# Minibinder design against Staphylococcal accessory regulator Z

The target is Staphylococcal accessory regulator Z, from Eubacteriales.

Target sequence: MKCHKEDAPLLGLMGQSMRLIGKRAQELYAEYDLNRAQSGILFALHQEDSMSQKELAKRLNVTPPSITSMIKKMEQEGYITRKADEQDQRVMRLTLAQKGKDCIDYVIKTAEKLEEIVFEGMTAEEKMLFRRLLLQILENLE

Starting binder: SSSGLSEEEKEEIRRIAGLLTEDAFALFREAFNNEKMSEDERDQAVAMKQLLSAMAAIMRALL

Co-folded model of the target and the binder:
Amino acid sequence: MKCHKEDAPLLGLMGQSMRLIGKRAQELYAEYDLNRAQSGILFALHQEDSMSQKELAKRLNVTPPSITSMIKKMEQEGYITRKADEQDQRVMRLTLAQKGKDCIDYVIKTAEKLEEIVFEGMTAEEKMLFRRLLLQILENLE
Amino acid sequence: SSSGLSEEEKEEIRRIAGLLTEDAFALFREAFNNEKMSEDERDQAVAMKQLLSAMAAIMRALL
């Protein structure tokens, strides 16, 4: 037999845990009206304070025509702003507007709430051990 | 800074945050480009993208 009994139950539990975490995330995030296509742009700009449209298209692996309409709509809805590059005013750089920052903050707070739900009932020592075990799994698979 | 983390722990945080970020962008591209995905599947993918992106952001704030 190729699988150990112990191996199969643990991987099954991990897979079910991730599926249920995803389902609960879907329920919690359903209360926030964020356009699916636009959230990738928001997080890219959150990670990089300012980006050109060309850089953003490359980061998201989408064509420039595809991203142009998304950017225009997001600017119209108040999520991002365009500013001329200080070194070359022909280059337009994209940054998060306050509405975009607030949206990101809400998404982050929701993730923190989900983590509290997922690990409810675990002690600090159990969470430390769980973290160590997960890091070992990641190391084994690299 | 406010972190009590070793340099090895900081590098591991950067690595894991990078992996989460790339997974989130992969889900974004799938949800954006796959016309055959059902509405429910798309909503689940978007939720997982948001979760992974938020977790990466939380981890980077530790640095």
């Amino acid at each position: 037999m190729k699988c150990h009994k112990e191996d199969a139950p643990l991987l099954g539990l991990m897979g079910q845990s991730m599926r249920l975490i995803g389902k609960r995330a879907q329920e919690l995030y359903a209360e926030y009206d964020l356009n699916r296509a636009q959230s990738g742009i928001l997080f890219a700009l959150h990670q990089e304070d300012s980006m050109s449209q060309k850089e953003l298209a490359k980061r998201l692996n989408v064509t420039p025509p595809s991203i142009t309409s998304m950017i225009k709509k997001m600017e119209q809805e108040g999520y991002i702003t365009r500013k001329a590059d200080e070194q070359d005013q022909r280059v337009m750089r994209l940054t998060l507007a306050q509405k975009g920052k607030d949206c990101i903050d809400y998404v982050i707070k929701t993730a923190e709430k989900l983590e509290e739900i997922v690990f409810e009932g675990m002690t600090a020592e159990e969470k430390m051990l769980f973290r160590r075990l997960l890091l070992q799994i990641l190391e084994n698979l690299e | 800074s406010s972190s009590g983390l070793s340099e090895e722990e900081k590098e591991e945080i950067r690595r894991i945050a990078g992996l989460l970020t790339e997974d989130a962008f992969a889900l974004f591209r799938e949800a954006f480009n796959n016309e055959k995905m059902s509405e429910d599947e798309r909503d689940q993918a978007v939720a997982m993208k948001q979760l992974l992106s938020a977790m990466a952001a939380i981890m980077r704030a530790l640095l």

All structures and binding effects below are model predictions, and none is an experimental finding.

## Val46→Ile and Ser53→Lys

Both mutations lie in the binder's second helix. The starting design has no reliable placement on the target, so neither original residue has known partners. The pair ranks lower and is dropped. The variant's position is uncertain too, leaving no contacts to explain the result.

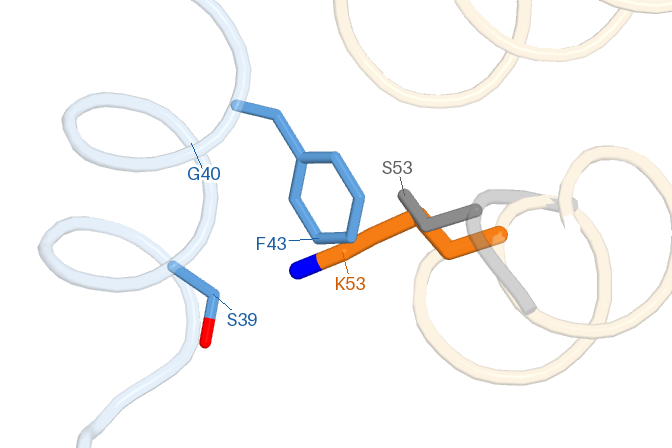
Ser53→Lys near target Ser39, Gly40 and Phe43, with the old binder laid onto the new pose (old side chain gray, new one orange, target residues blue). Each close-up shows one of several predicted models, with close polar atoms joined by dashes; a bond that most other predictions lack is treated as absent in the text.

## Leu51→Val

This trial shortens a hydrophobic side chain in the second helix, whose contacts are still undefined. The modelled interaction gets stronger, and the variant becomes the working design. The binder now takes a definite position, with Val51 against target Leu114. The smaller side chain probably lets the helix settle where leucine would crowd it.

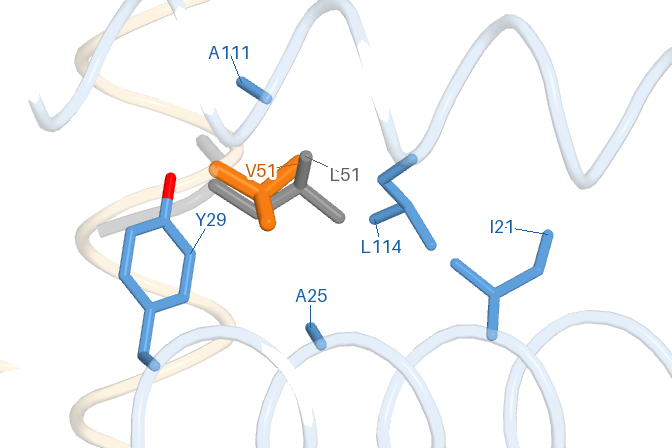
Leu51→Val among target Ile21, Ala25, Tyr29, Ala111 and Leu114.

## Val51→Leu and Ser53→Gln

Leucine returns at binder position 51, where valine meets target Leu114, and glutamine replaces Ser53, which rests on target Phe43. The combination is computed to be strongly unfavorable and is discarded. The binder loses its clear placement, as with the earlier leucine designs, though the longer side chain at 53 may contribute.

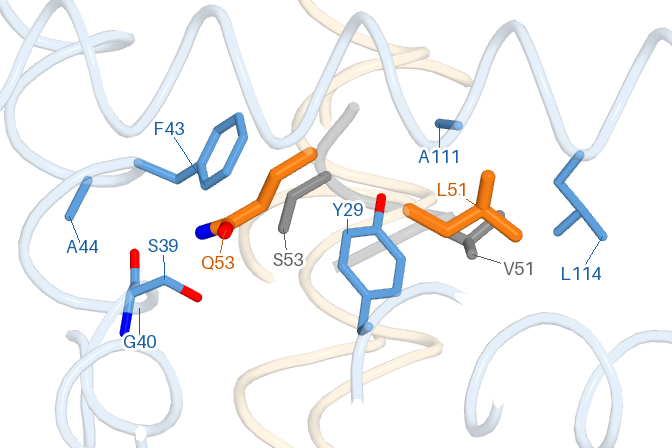
Val51→Leu and Ser53→Gln laid onto the earlier pose, near target Tyr29, Phe43 and Leu114.

## Ala24→Gly and Asp43→Glu

Binder Ala24, in the first helix, has no lasting target contact, while Asp43, in the second, lies against target Gln26. The variant ranks far lower, and Leu51→Val remains the only mutation kept. No dependable complex emerges. Glycine may loosen the helix, or glutamate may be too long for its site; the trial cannot separate the two.

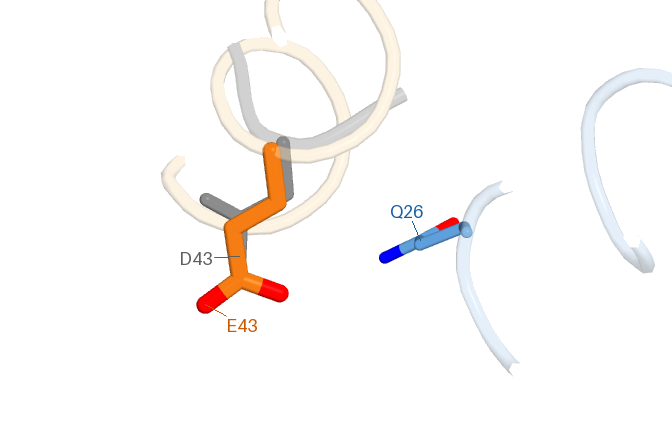
Asp43→Glu laid onto the earlier pose, beside target Gln26.

## Arg29→Leu

In the binder's first helix, Arg29 hydrogen-bonds to the backbone of target Arg59 and touches Leu60 and Asn61. Replacing it is expected to hurt badly, so arginine stays. The variant's placement is uncertain. Leucine's side chain cannot donate a hydrogen bond, which suggests that hydrophobic contact alone is not enough here.

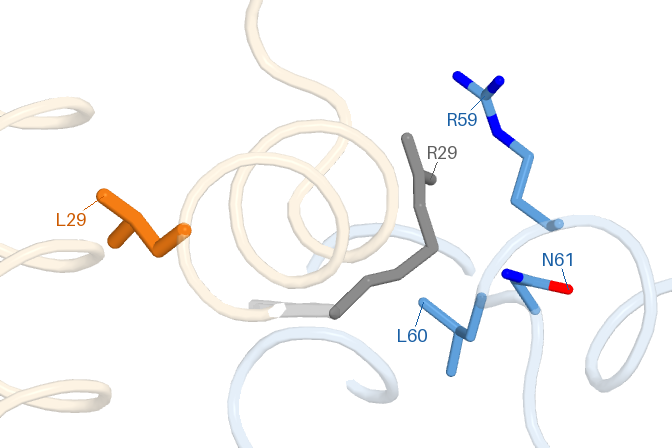
Arg29→Leu laid onto the earlier pose, with target Arg59, Leu60 and Asn61.

## Phe25→Ile and Phe28→Leu

Two aromatic residues of the binder's first helix become aliphatic. Phe25 contacts target Ala44, Arg59 and Leu60, and Phe28 covers Gly40 and Leu60. The modelled interaction gets weaker, and both phenylalanines are retained. The model no longer settles on an arrangement, perhaps because one or both smaller side chains underfill the space around Leu60.

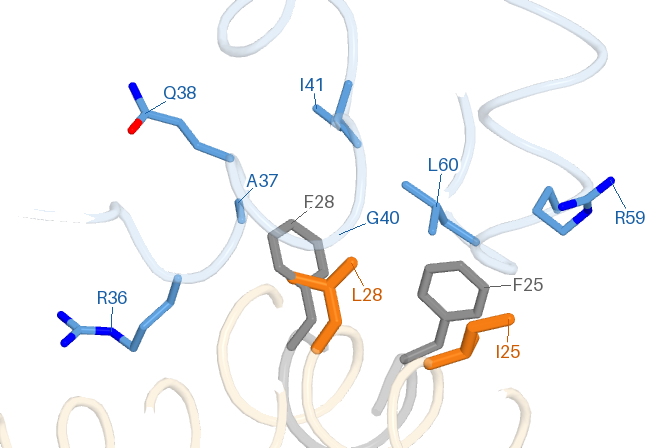
Phe25→Ile and Phe28→Leu near target Ala37, Gly40, Arg59 and Leu60.

## Arg15→Lys and Ala47→Tyr

Arg15, in the binder's first helix, forms a salt bridge with target Glu142. Ala47, in the second, sits against target Ala25 and Gln26. Together the mutations rank much lower and are rejected. The new contacts cannot be assigned. Lysine preserves the charge, so a bulky ring in an alanine-sized space is the likelier cause, although neither mutation is tested alone.

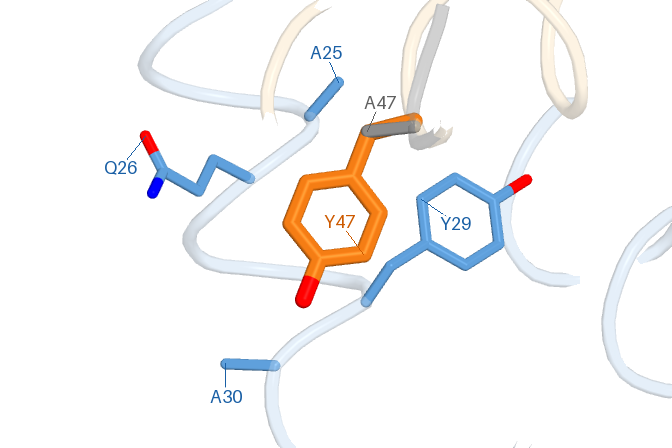
Ala47→Tyr beside target Ala25, Gln26, Tyr29 and Ala30.

## Asp43→Tyr

Here an aromatic ring replaces the short acidic binder residue next to target Gln26. The mutation is computed to be unfavorable, and the working design keeps aspartate. With tyrosine, the binding geometry is unresolved. Added bulk, lost charge or both could be responsible.

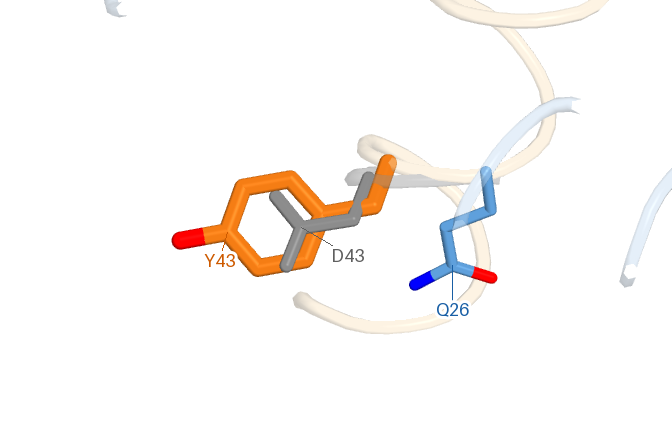
Asp43→Tyr next to target Gln26.

## Phe32→Lys

Phe32, toward the end of the binder's first helix, lies on target Val62, Ser66 and Met70. With lysine there, the modelled interaction gets much weaker, so the mutation is left out. The binder has no convincing position on the target. This largely nonpolar patch probably suits a ring far better than a flexible, charged chain.

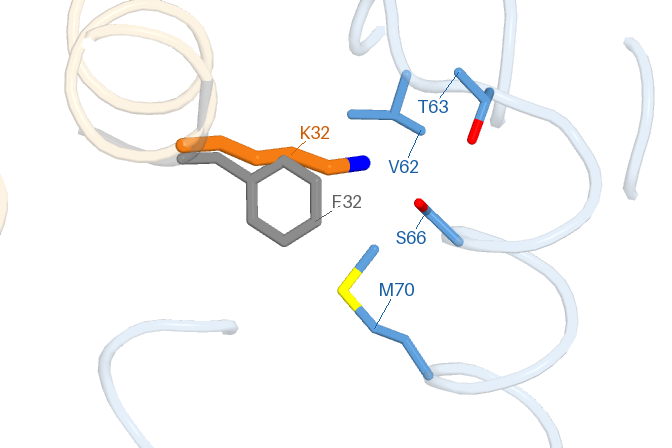
Phe32→Lys laid onto the earlier pose, with target Val62, Thr63, Ser66 and Met70.

## Asp40→Asn and Ala47→Ile

Both second-helix residues meet target Gln26: Asp40 hydrogen-bonds to it, and Ala47 touches it along with Ala25. The pair is expected to hurt considerably and is not adopted. The variant cannot be placed reliably. A larger residue at 47 again accompanies a steep drop, hinting at crowding, but neutralizing Asp40 may matter too.

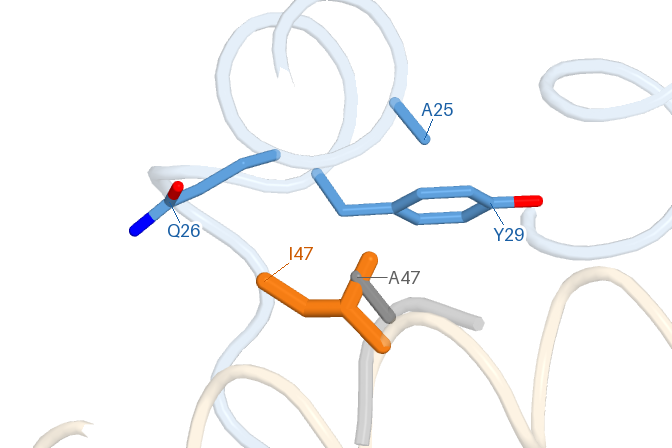
Ala47→Ile against target Ala25, Gln26 and Tyr29.

## Arg15→Asn and Arg60→Gln

This trial removes positive charge from both binder helices. Arg15 pairs with target Glu142, whereas Arg60 only grazes target Gln47. The variant ranks far below the working design, so both arginines remain. Its placement is doubtful. Asparagine cannot form the salt bridge, a plausible cause, but the mutation at 60 cannot be ruled out.

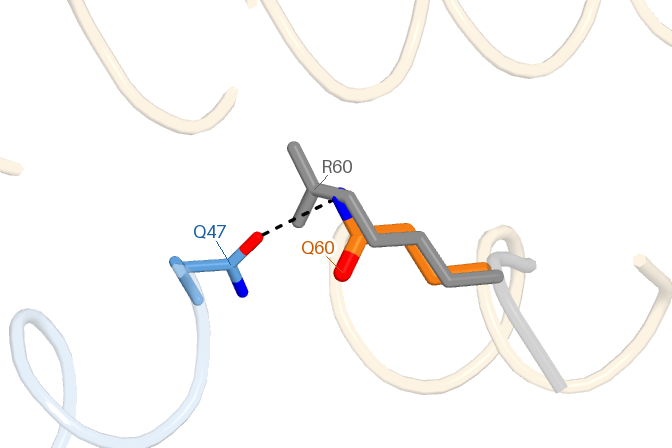
Arg60→Gln near target Gln47.

## Lys49→Met

Lys49, in the binder's second helix, hydrogen-bonds to target Ser39. Methionine is computed to be highly favorable and joins Val51 in the working design.

Met49 packs against target Ser39, Gly40 and Phe43. Binder Ala24 and Phe25 also gain contact with Phe43, and Thr21 with target Gln47, while Ile58 loses touch with target Glu112. Burying an uncharged chain beside the aromatic ring probably costs less than burying lysine, and seems to help the first helix close in.

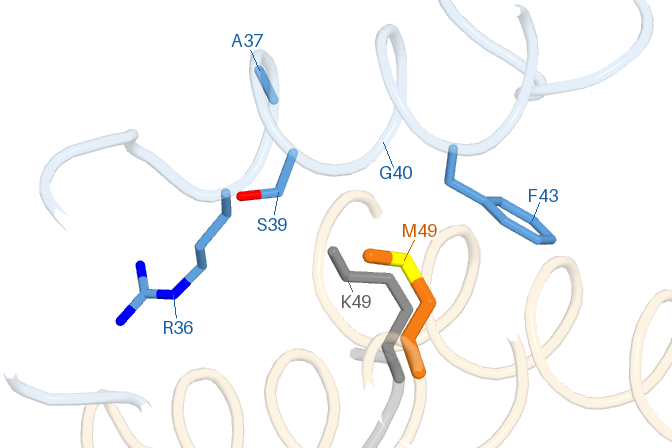
Lys49→Met with target Arg36, Ala37, Ser39, Gly40 and Phe43.

## Val46→Ile and Met55→Gln

In the second helix, binder Val46 leans on target Arg36, and Met55 has no consistent target partner. This pair ranks higher, and both mutations are carried forward.

Ile46 still lies on Arg36, and Gln55 just brushes target Glu115. Isoleucine may cover more of the arginine's hydrocarbon stem, and glutamine may suit a polar edge, but neither can be credited alone. Val46→Ile also featured in the lower-ranked first trial, with a different partner mutation and background.

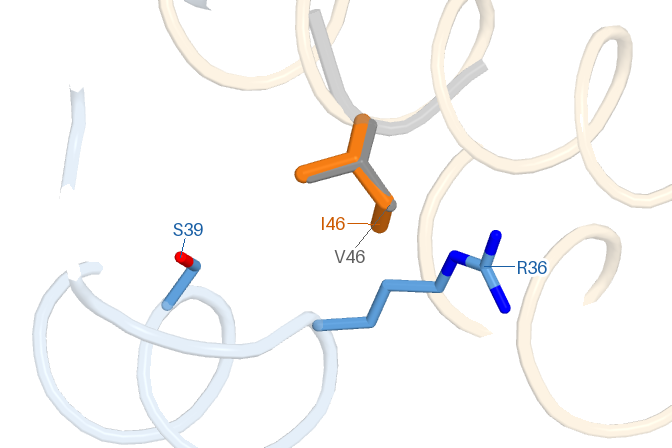
Val46→Ile beside target Arg36 and Ser39.

## Met49→Arg and Gln55→Asn

Binder Met49 rests on target Ser39, Gly40 and Phe43, while Gln55 makes only glancing contact with target Glu115. The modelled interaction gets far weaker with these mutations, and neither is kept.

Arg49 hydrogen-bonds to target Ser39 and the Arg36 backbone, and Asn55 skims Ala111 and Glu115. Binder Gln44 and Arg60 gain packing on target Gln26 and Gln47, respectively, but Thr21 loses Phe43 and Gln47. As with lysine, hydrogen bonding from a charged residue at 49 appears a poor trade for hydrophobic packing, though Asn55 may share the blame.

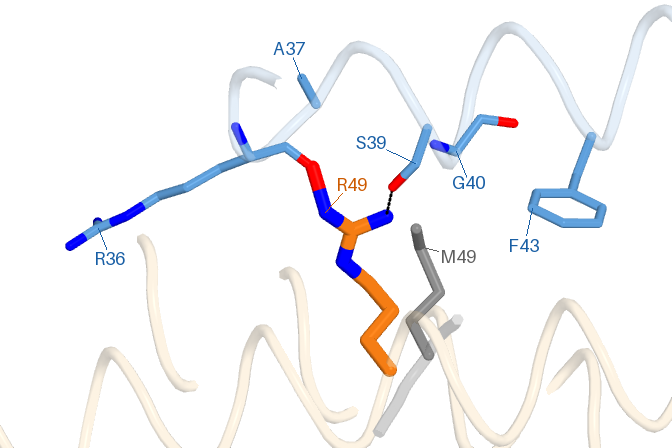
Met49→Arg with target Arg36, Ala37, Ser39, Gly40 and Phe43.

## Asp43→Gln and Ile58→His

In the working design's second helix, Asp43 touches target Gln26 and forms a salt bridge with Arg36. Ile58 contacts target Ile108 and, once again, Glu112. Changing both is expected to hurt, so the originals stay.

Gln43 keeps Gln26 but loses the salt bridge, and His58 holds no steady contact. Binder Thr21 separates from target Phe43 and Gln47, while Phe28 picks up Arg36 and Arg29 picks up Leu60. Either the lost charge pair or the lost hydrophobic contact could explain the decline.

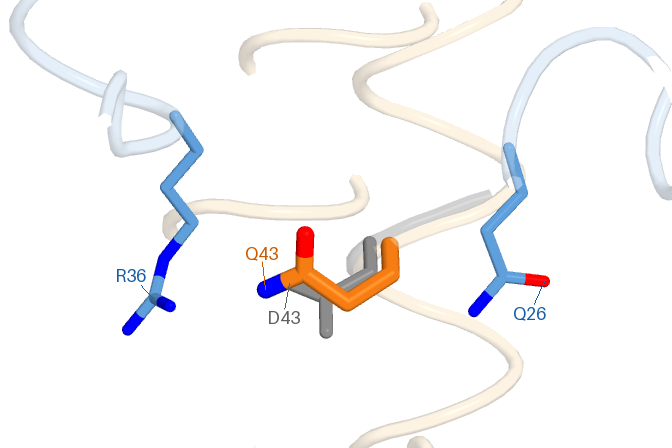
Asp43→Gln near target Gln26 and Arg36.

## Ala26→Lys and Ser53→Ala

Binder Ala26, in the first helix, has no regular target contact, and Ser53 sits on target Phe43. The variant ranks about level with the working design, which is unchanged. Lys26 finds no partner either, Ala53 maintains the Phe43 contact, and binder Arg29 gains target Leu60. The hydroxyl at 53 therefore seems dispensable.

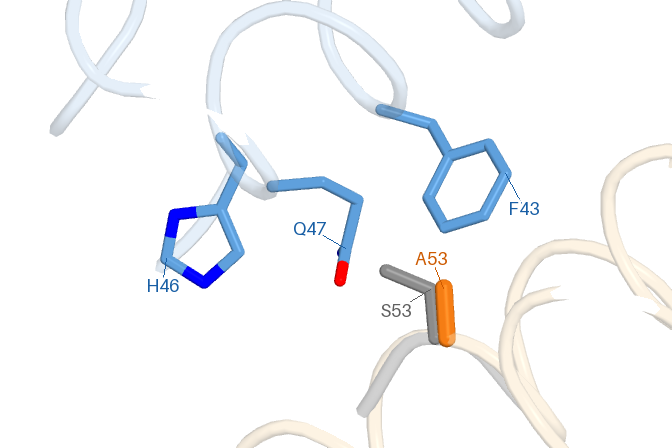
Ser53→Ala by target Phe43, His46 and Gln47.

## Ile46→Met

A flexible, unbranched side chain replaces the binder isoleucine lying on target Arg36. The mutation is computed to be unfavorable, and isoleucine is retained.

Met46 still reaches Arg36, but binder Thr21 and Ala24 lose their packing on target Phe43, and Phe25 loses Gln47. A compact, branched residue may seat the binder in a way that keeps the first helix close.

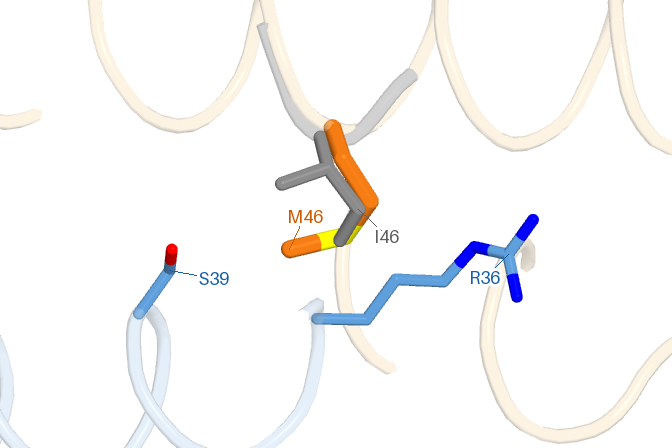
Ile46→Met beside target Arg36 and Ser39.

## The resulting design

The best design overall carries Val46→Ile, Lys49→Met, Leu51→Val and Met55→Gln. It ranks far higher than the start, and its interface is predicted with confidence.

Final binder: SSSGLSEEEKEEIRRIAGLLTEDAFALFREAFNNEKMSEDERDQAIAMMQVLSAQAAIMRALL

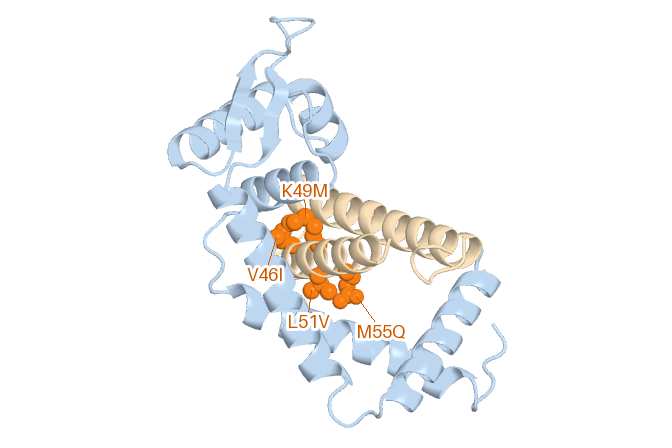
The final complex, with the target pale blue, the binder pale orange and side chains that differ from the start as orange spheres.

## What this target wants from a binder

The predictions favor hydrophobic side chains sized to their sites. In the binder's second helix, the clearest preferences are methionine at 49, against target Gly40 and Phe43, and valine at 51, against Leu114. Isoleucine is preferred to methionine at 46, over Arg36. Paired mutations suggest keeping 47 and 53 small and 58 hydrophobic.

In the first helix, the predictions favor phenylalanine at 32 by target Val62, and probably at 25 and 28 around Leu60, with Thr21 held against Phe43 and Gln47.

Among polar contacts, binder Arg29 to the target Arg59 backbone and Asp43 to Arg36 have support from single mutations. The evidence for Arg15 to target Glu142 and Asp40 to Gln26 comes only from pairs.

The modelled results argue against positive charge at 32 or 49, leucine at 29 or 51, tyrosine at 43 and, less certainly, added bulk at 47 or 53.